# Mutating a minibinder against 6-pyruvoyl tetrahydropterin synthase

The target was 6-pyruvoyl tetrahydropterin synthase from a marine sediment metagenome.

Target sequence: MLTVRTQIEAPGYHYWPAVSGESFLGNLHRHMFTFSAELRVDGVDREVEFFALQDQMRAILAHPSTPFNGLLLPRVGVAMSCEALAQTMGELLGQFGYSVASCSVSEDGESEGIWYNDDNGKA

Starting binder sequence: MKKYGLSKKQIKKIAEKINEEIDENDEQGAIIVAYLAIRQISDLSSKEASKASKEIAKAIKKIFKDKKKTTKQAKKEVKKEAEKILG

All structures and outcomes described here were predicted by a model, and none was measured in an experiment.

## Step 1: aspartate 26 to tryptophan

Asp26, in a binder loop, formed a hydrogen bond with the target's His63. With tryptophan there, the design was predicted to bind worse than the starting binder, which remained the reference, the best design so far. The model could not place the mutant reliably. A bulky indole is probably a poor substitute for a small carboxylate beside this histidine.

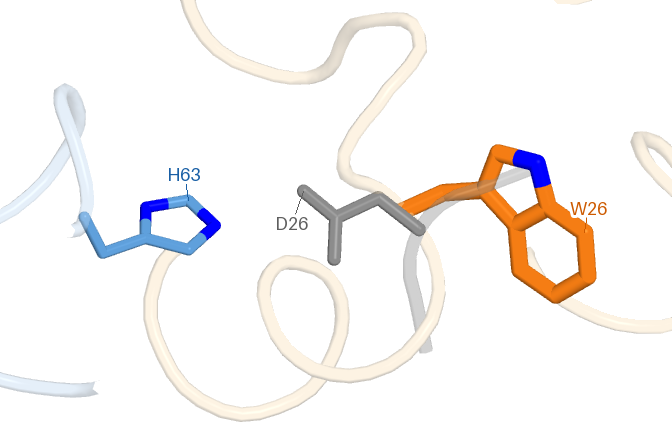
Aspartate 26 to tryptophan near His63, with the old side chain in gray, the new one in orange and target residues in blue. Only one of the repeated predictions is pictured each time, with dashes for its possible hydrogen bonds; the text goes by what most predictions agree on, which may be fewer bonds.

## Step 2: serine 50 to valine

Ser50, in the binder's third helix, only grazed the target's Gln95. Predicted affinity rose sharply with valine, and this mutant became the reference. Val50 rested against the target's Glu91. Glutamate has a nonpolar stem beneath its charged tip, which valine's methyl groups may cover better than a hydroxyl can.

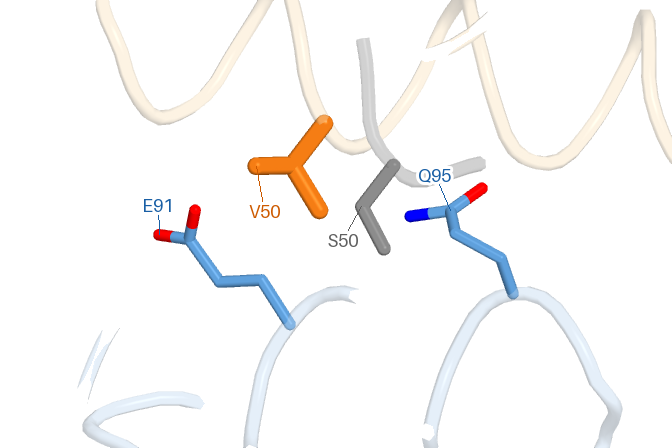
Serine 50 to valine, with the target's Glu91 and Gln95.

## Step 3: glutamine 28 to methionine

Gln28, in the binder's second helix, lay against the target's Phe96. The methionine mutant was much less likely to bind, by the model, and was dropped. Its position on the target was uncertain. Although methionine generally suits aromatic neighbors, this site may also need glutamine's polar amide.

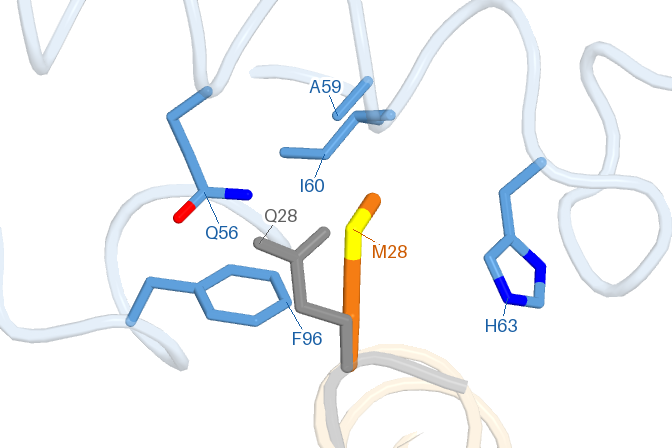
Glutamine 28 to methionine, with the target's Gln56, Ala59, Ile60, His63 and Phe96.

## Step 4: glutamate 21 to tyrosine

Glu21, in the binder's first helix, was hydrogen-bonded to the target's Ser65. Tyrosine was expected to reduce affinity and was not kept. Tyr21 preserved that bond and leaned on the target's His63, while the binder's Ile32 reached Ser65 and its Lys47 formed a salt bridge with the target's Asp118. These added contacts did not explain the decline.

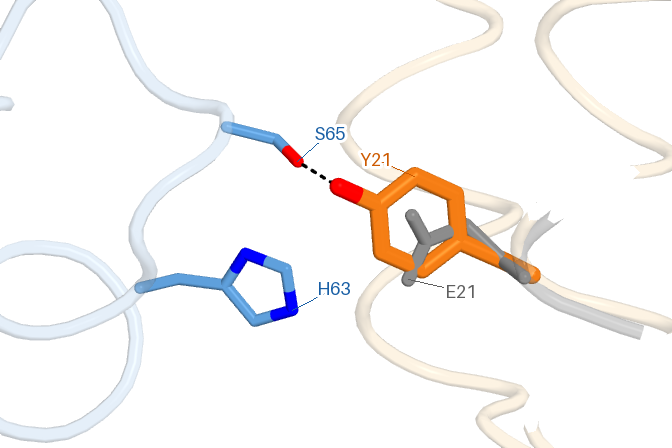
Glutamate 21 to tyrosine, with the target's His63 and Ser65.

## Step 5: lysine 61 to tyrosine

Lys61, in the binder's third helix, donated a hydrogen bond to the backbone of the target's Gln95 and touched Phe96. With tyrosine, predicted affinity decreased, so lysine stayed.

Tyr61 made no lasting contact. The binder's Tyr35 lost Gln95, and its Lys54 lost both Gly94 and Gln95. New hydrogen bonds, from the binder's Gln28 to Gln56 and its Ser46 to Gln87 and Glu91, apparently did not compensate. Lysine's flexible chain and amine probably suit that backbone better than a rigid ring.

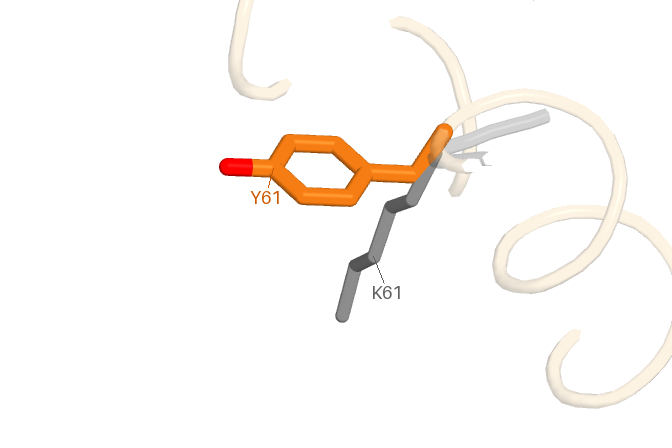
Lysine 61 to tyrosine, with the old binder superposed on the new pose and no target residue near enough to draw.

## Step 6: alanine 57 to methionine

Ala57, also in the binder's third helix, brushed the target's Gln95. The methionine mutant was predicted to bind far worse and was discarded.

Met57 still made only marginal contact. The binder's Ser46 gained a hydrogen bond to Glu91, but its Ile31 lost Gln95 and its Lys54 lost Gly94 and Gln95. The longer side chain may have pushed its neighbors away from the target's helix.

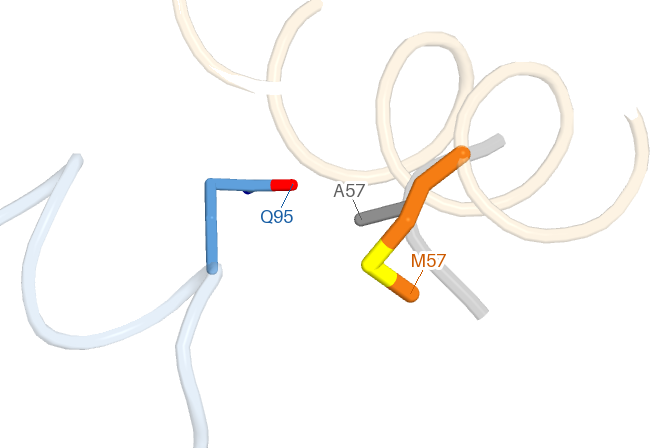
Alanine 57 to methionine, with the target's Gln95.

## Step 7: aspartate 26 to threonine

The binder's Asp26 still held its hydrogen bond to the target's His63. Threonine caused predicted affinity to fall steeply, leaving the reference unchanged. No dependable binding arrangement emerged. Since threonine is small, bulk alone seemed unlikely to explain the sensitivity of this position.

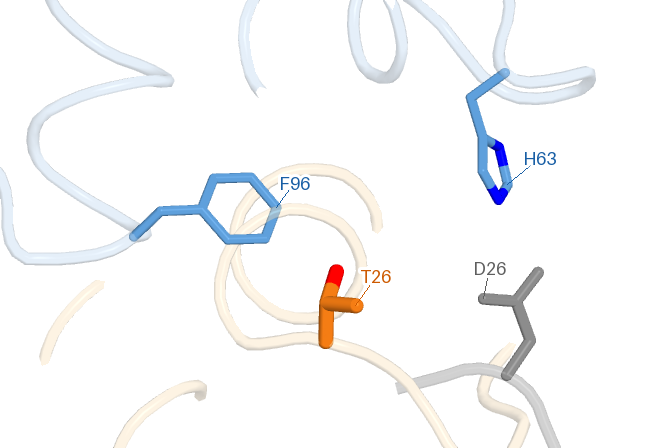
Aspartate 26 to threonine, superposed on the earlier design's pose, with the target's His63 and Phe96.

## Step 8: aspartate 26 to methionine

The same loop aspartate, partner of the target's His63, was next replaced by a flexible, nonpolar residue. This mutation was expected to reduce affinity greatly and was rejected. The modelled complex was again unreliable, perhaps because methionine's sulfur is a weak hydrogen-bond acceptor.

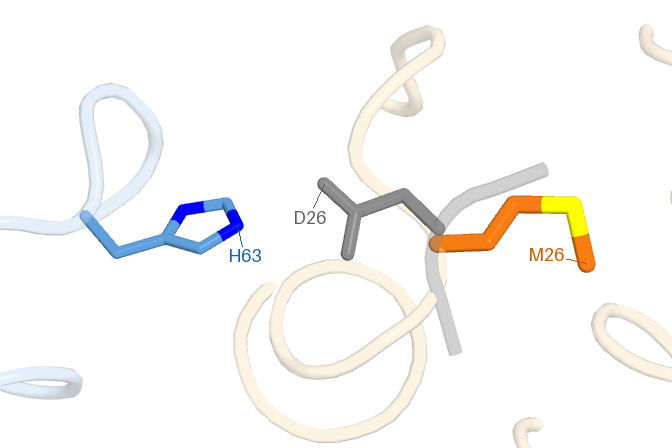
Aspartate 26 to methionine, with the target's His63.

## Step 9: aspartate 26 to serine

Serine put a small hydroxyl where the binder's carboxylate had met the target's His63. By the model, this mutant was far less likely to bind, and Asp26 was retained. The model could not settle on a placement. Large, small, polar and nonpolar replacements had all fared worse, suggesting that aspartate's charge or geometry mattered.

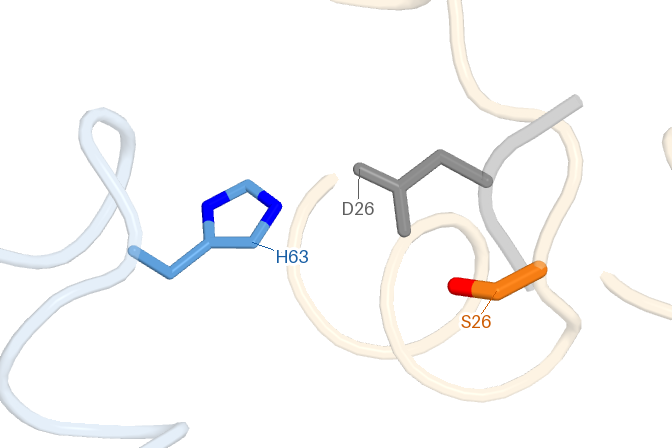
Aspartate 26 to serine, with the target's His63.

## Step 10: glutamate 21 to serine

This mutation shortened the binder's Glu21, which was hydrogen-bonded to the target's Ser65. Predicted affinity increased, and the new reference carried both Ser21 and Val50.

Ser21 had no persistent target contact, but the binder's Gln28 gained a hydrogen bond to Gln56 and its Ile32 met Ser65. Each of those contacts had also appeared in a discarded mutant, so neither was a sufficient explanation. Given the tyrosine result, a small residue may simply leave more room for the target's loop.

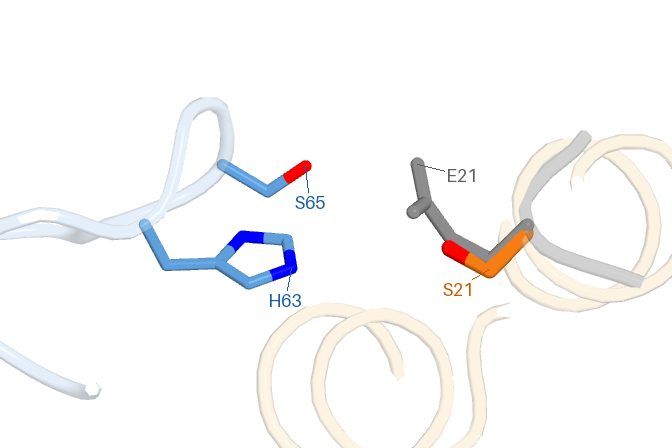
Glutamate 21 to serine, with the target's His63 and Ser65.

## Step 11: isoleucine 32 to leucine

Ile32, in the binder's second helix, sat against the target's His63, Ser65 and Phe96. With leucine, the design was predicted to bind much worse and was set aside. It could not be positioned with confidence. The two residues are isomers, so the site probably selects for shape, with isoleucine branching closer to the backbone.

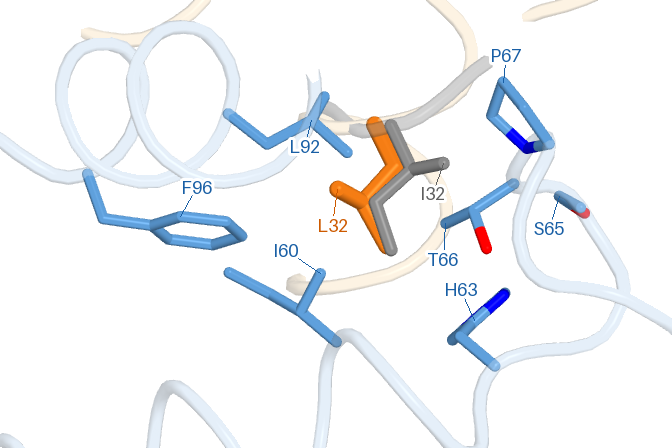
Isoleucine 32 to leucine, with the target's Ile60, His63, Ser65, Thr66, Pro67, Leu92 and Phe96.

## Step 12: tyrosine 35 to arginine

Tyr35, in the binder's second helix, lay across the target's Glu91, Leu92 and Gln95 and hydrogen-bonded to Glu91. Predicted affinity fell markedly with arginine, so tyrosine remained.

Arg35 formed a salt bridge with Glu91 and touched Thr88, Leu92 and Gln95. The binder's Ile31 and Ser53 gained contacts with Gln95, while its Lys54 lost a backbone hydrogen bond there. The salt bridge apparently could not replace a broad aromatic face, perhaps because the binder's Arg39 already paired with Glu91.

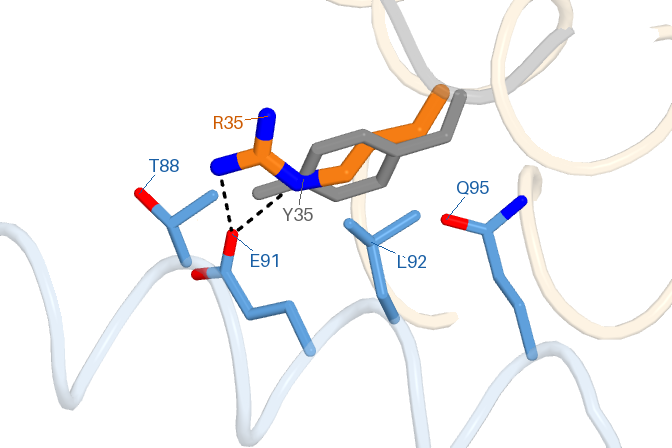
Tyrosine 35 to arginine, with the target's Thr88, Glu91, Leu92 and Gln95.

## Step 13: glycine 29 to proline

Gly29, in the binder's second helix, made a backbone hydrogen bond to the target's His63. Proline was expected to reduce affinity severely and was not adopted. The model found no trustworthy pose. Any side chain might crowd this spot, and proline also removes the backbone NH and can strain a helix.

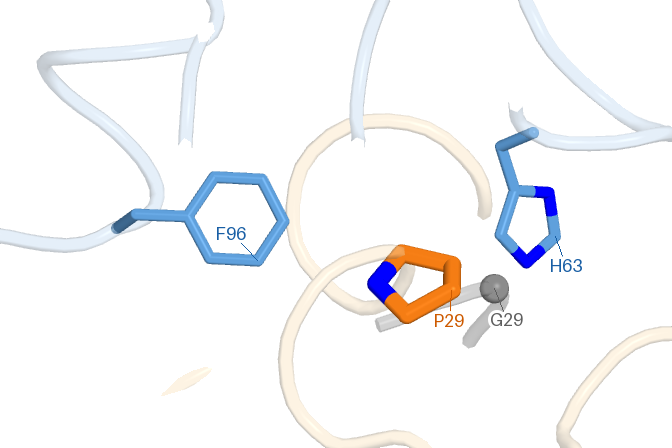
Glycine 29 to proline, overlaid on the earlier design's pose, with the target's His63 and Phe96.

## Step 14: tyrosine 35 to leucine

Leucine replaced the binder ring that covered the target's Glu91, Leu92 and Gln95. Predicted affinity decreased, and the reference stood.

Leu35 still touched Glu91 and Gln95 but lost Leu92 and the hydrogen bond to Glu91, while the binder's Ser53 gained a hydrogen bond to Gln95. Together with the arginine result, this suggested that the site favors a flat ring with a polar tip.

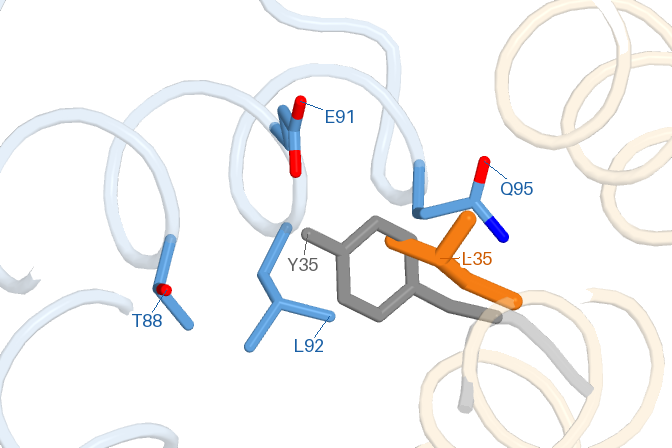
Tyrosine 35 to leucine, with the target's Thr88, Glu91, Leu92 and Gln95.

## Step 15: leucine 36 to valine

Leu36, in the binder's second helix, rested on Pro67 in the target's loop. The valine mutant was predicted to bind better and became the reference.

Val36 kept the Pro67 contact, and the binder's Tyr35 now also reached Pro67 and Thr88. The binder's Ser53 gained a hydrogen bond to Gln95, although its Gly29 lost the one to His63. The shorter side chain may have let the neighboring tyrosine settle more fully onto the target.

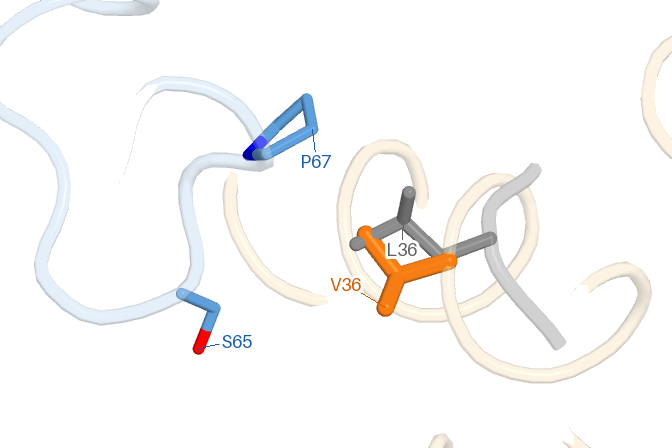
Leucine 36 to valine, with the target's Ser65 and Pro67.

## Step 16: glycine 29 to aspartate

The binder's Gly29 now only skimmed the target's His63. With aspartate, the design was much less likely to bind, by the model, and glycine was kept. The mutant's placement was unresolved. As with proline, there may have been no room for a side chain, even though glycine itself made little contact.

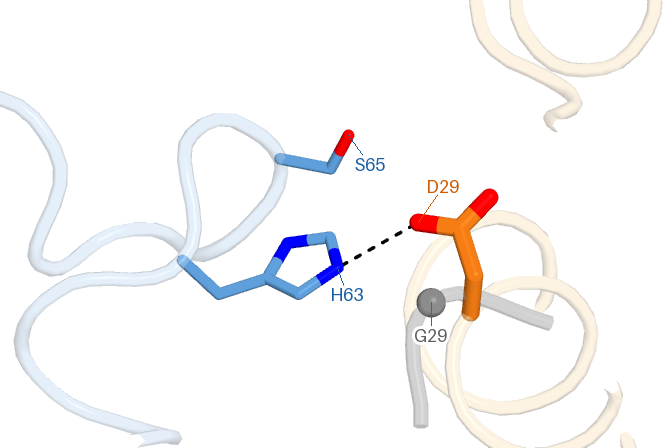
Glycine 29 to aspartate, with the target's His63 and Ser65.

## The final design

The best design came from step 15 and combined serine 50 to valine, glutamate 21 to serine and leucine 36 to valine. It was predicted to bind far better than the starting binder, with a confidently modelled interface.

Final binder sequence: MKKYGLSKKQIKKIAEKINESIDENDEQGAIIVAYVAIRQISDLSSKEAVKASKEIAKAIKKIFKDKKKTTKQAKKEVKKEAEKILG

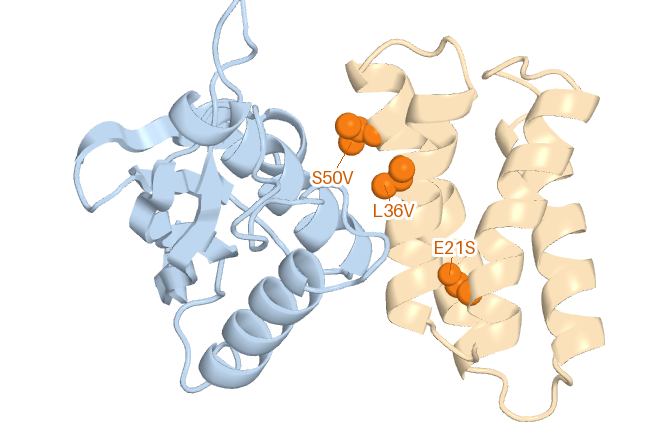
The final complex, with the target in pale blue, the binder in pale orange and side chains that differ from the start as orange spheres.

## What this target wants from a binder

Around the target's His63 and Phe96, the predictions favored a precise fit. The binder's Asp26 supplied a carboxylate to His63, Gly29 left space, Ile32 provided a branched nonpolar shape, and Gln28 touched Phe96 while bonding to Gln56. Nearby, they favored small serine at binder position 21 and compact valine at 36, against the target's Pro67.

Along the target's helix bearing Glu91 and Gln95, they favored the aromatic, hydrogen-bonding Tyr35, nonpolar Val50, small Ala57 and a lysine at 61 to reach the backbone. The binder's Ile31, Arg39 and Ser53 added nonpolar contact, a salt bridge and a hydrogen bond, respectively, but were never mutated.

The predictions argued against bulk at binder positions 21 and 57, a side chain at 29, and giving up the carboxylate at 26, the amide at 28, the ring at 35 or the amine at 61. Even swapping isoleucine 32 for its isomer was disfavored, and extra contacts alone did not guarantee higher predicted affinity.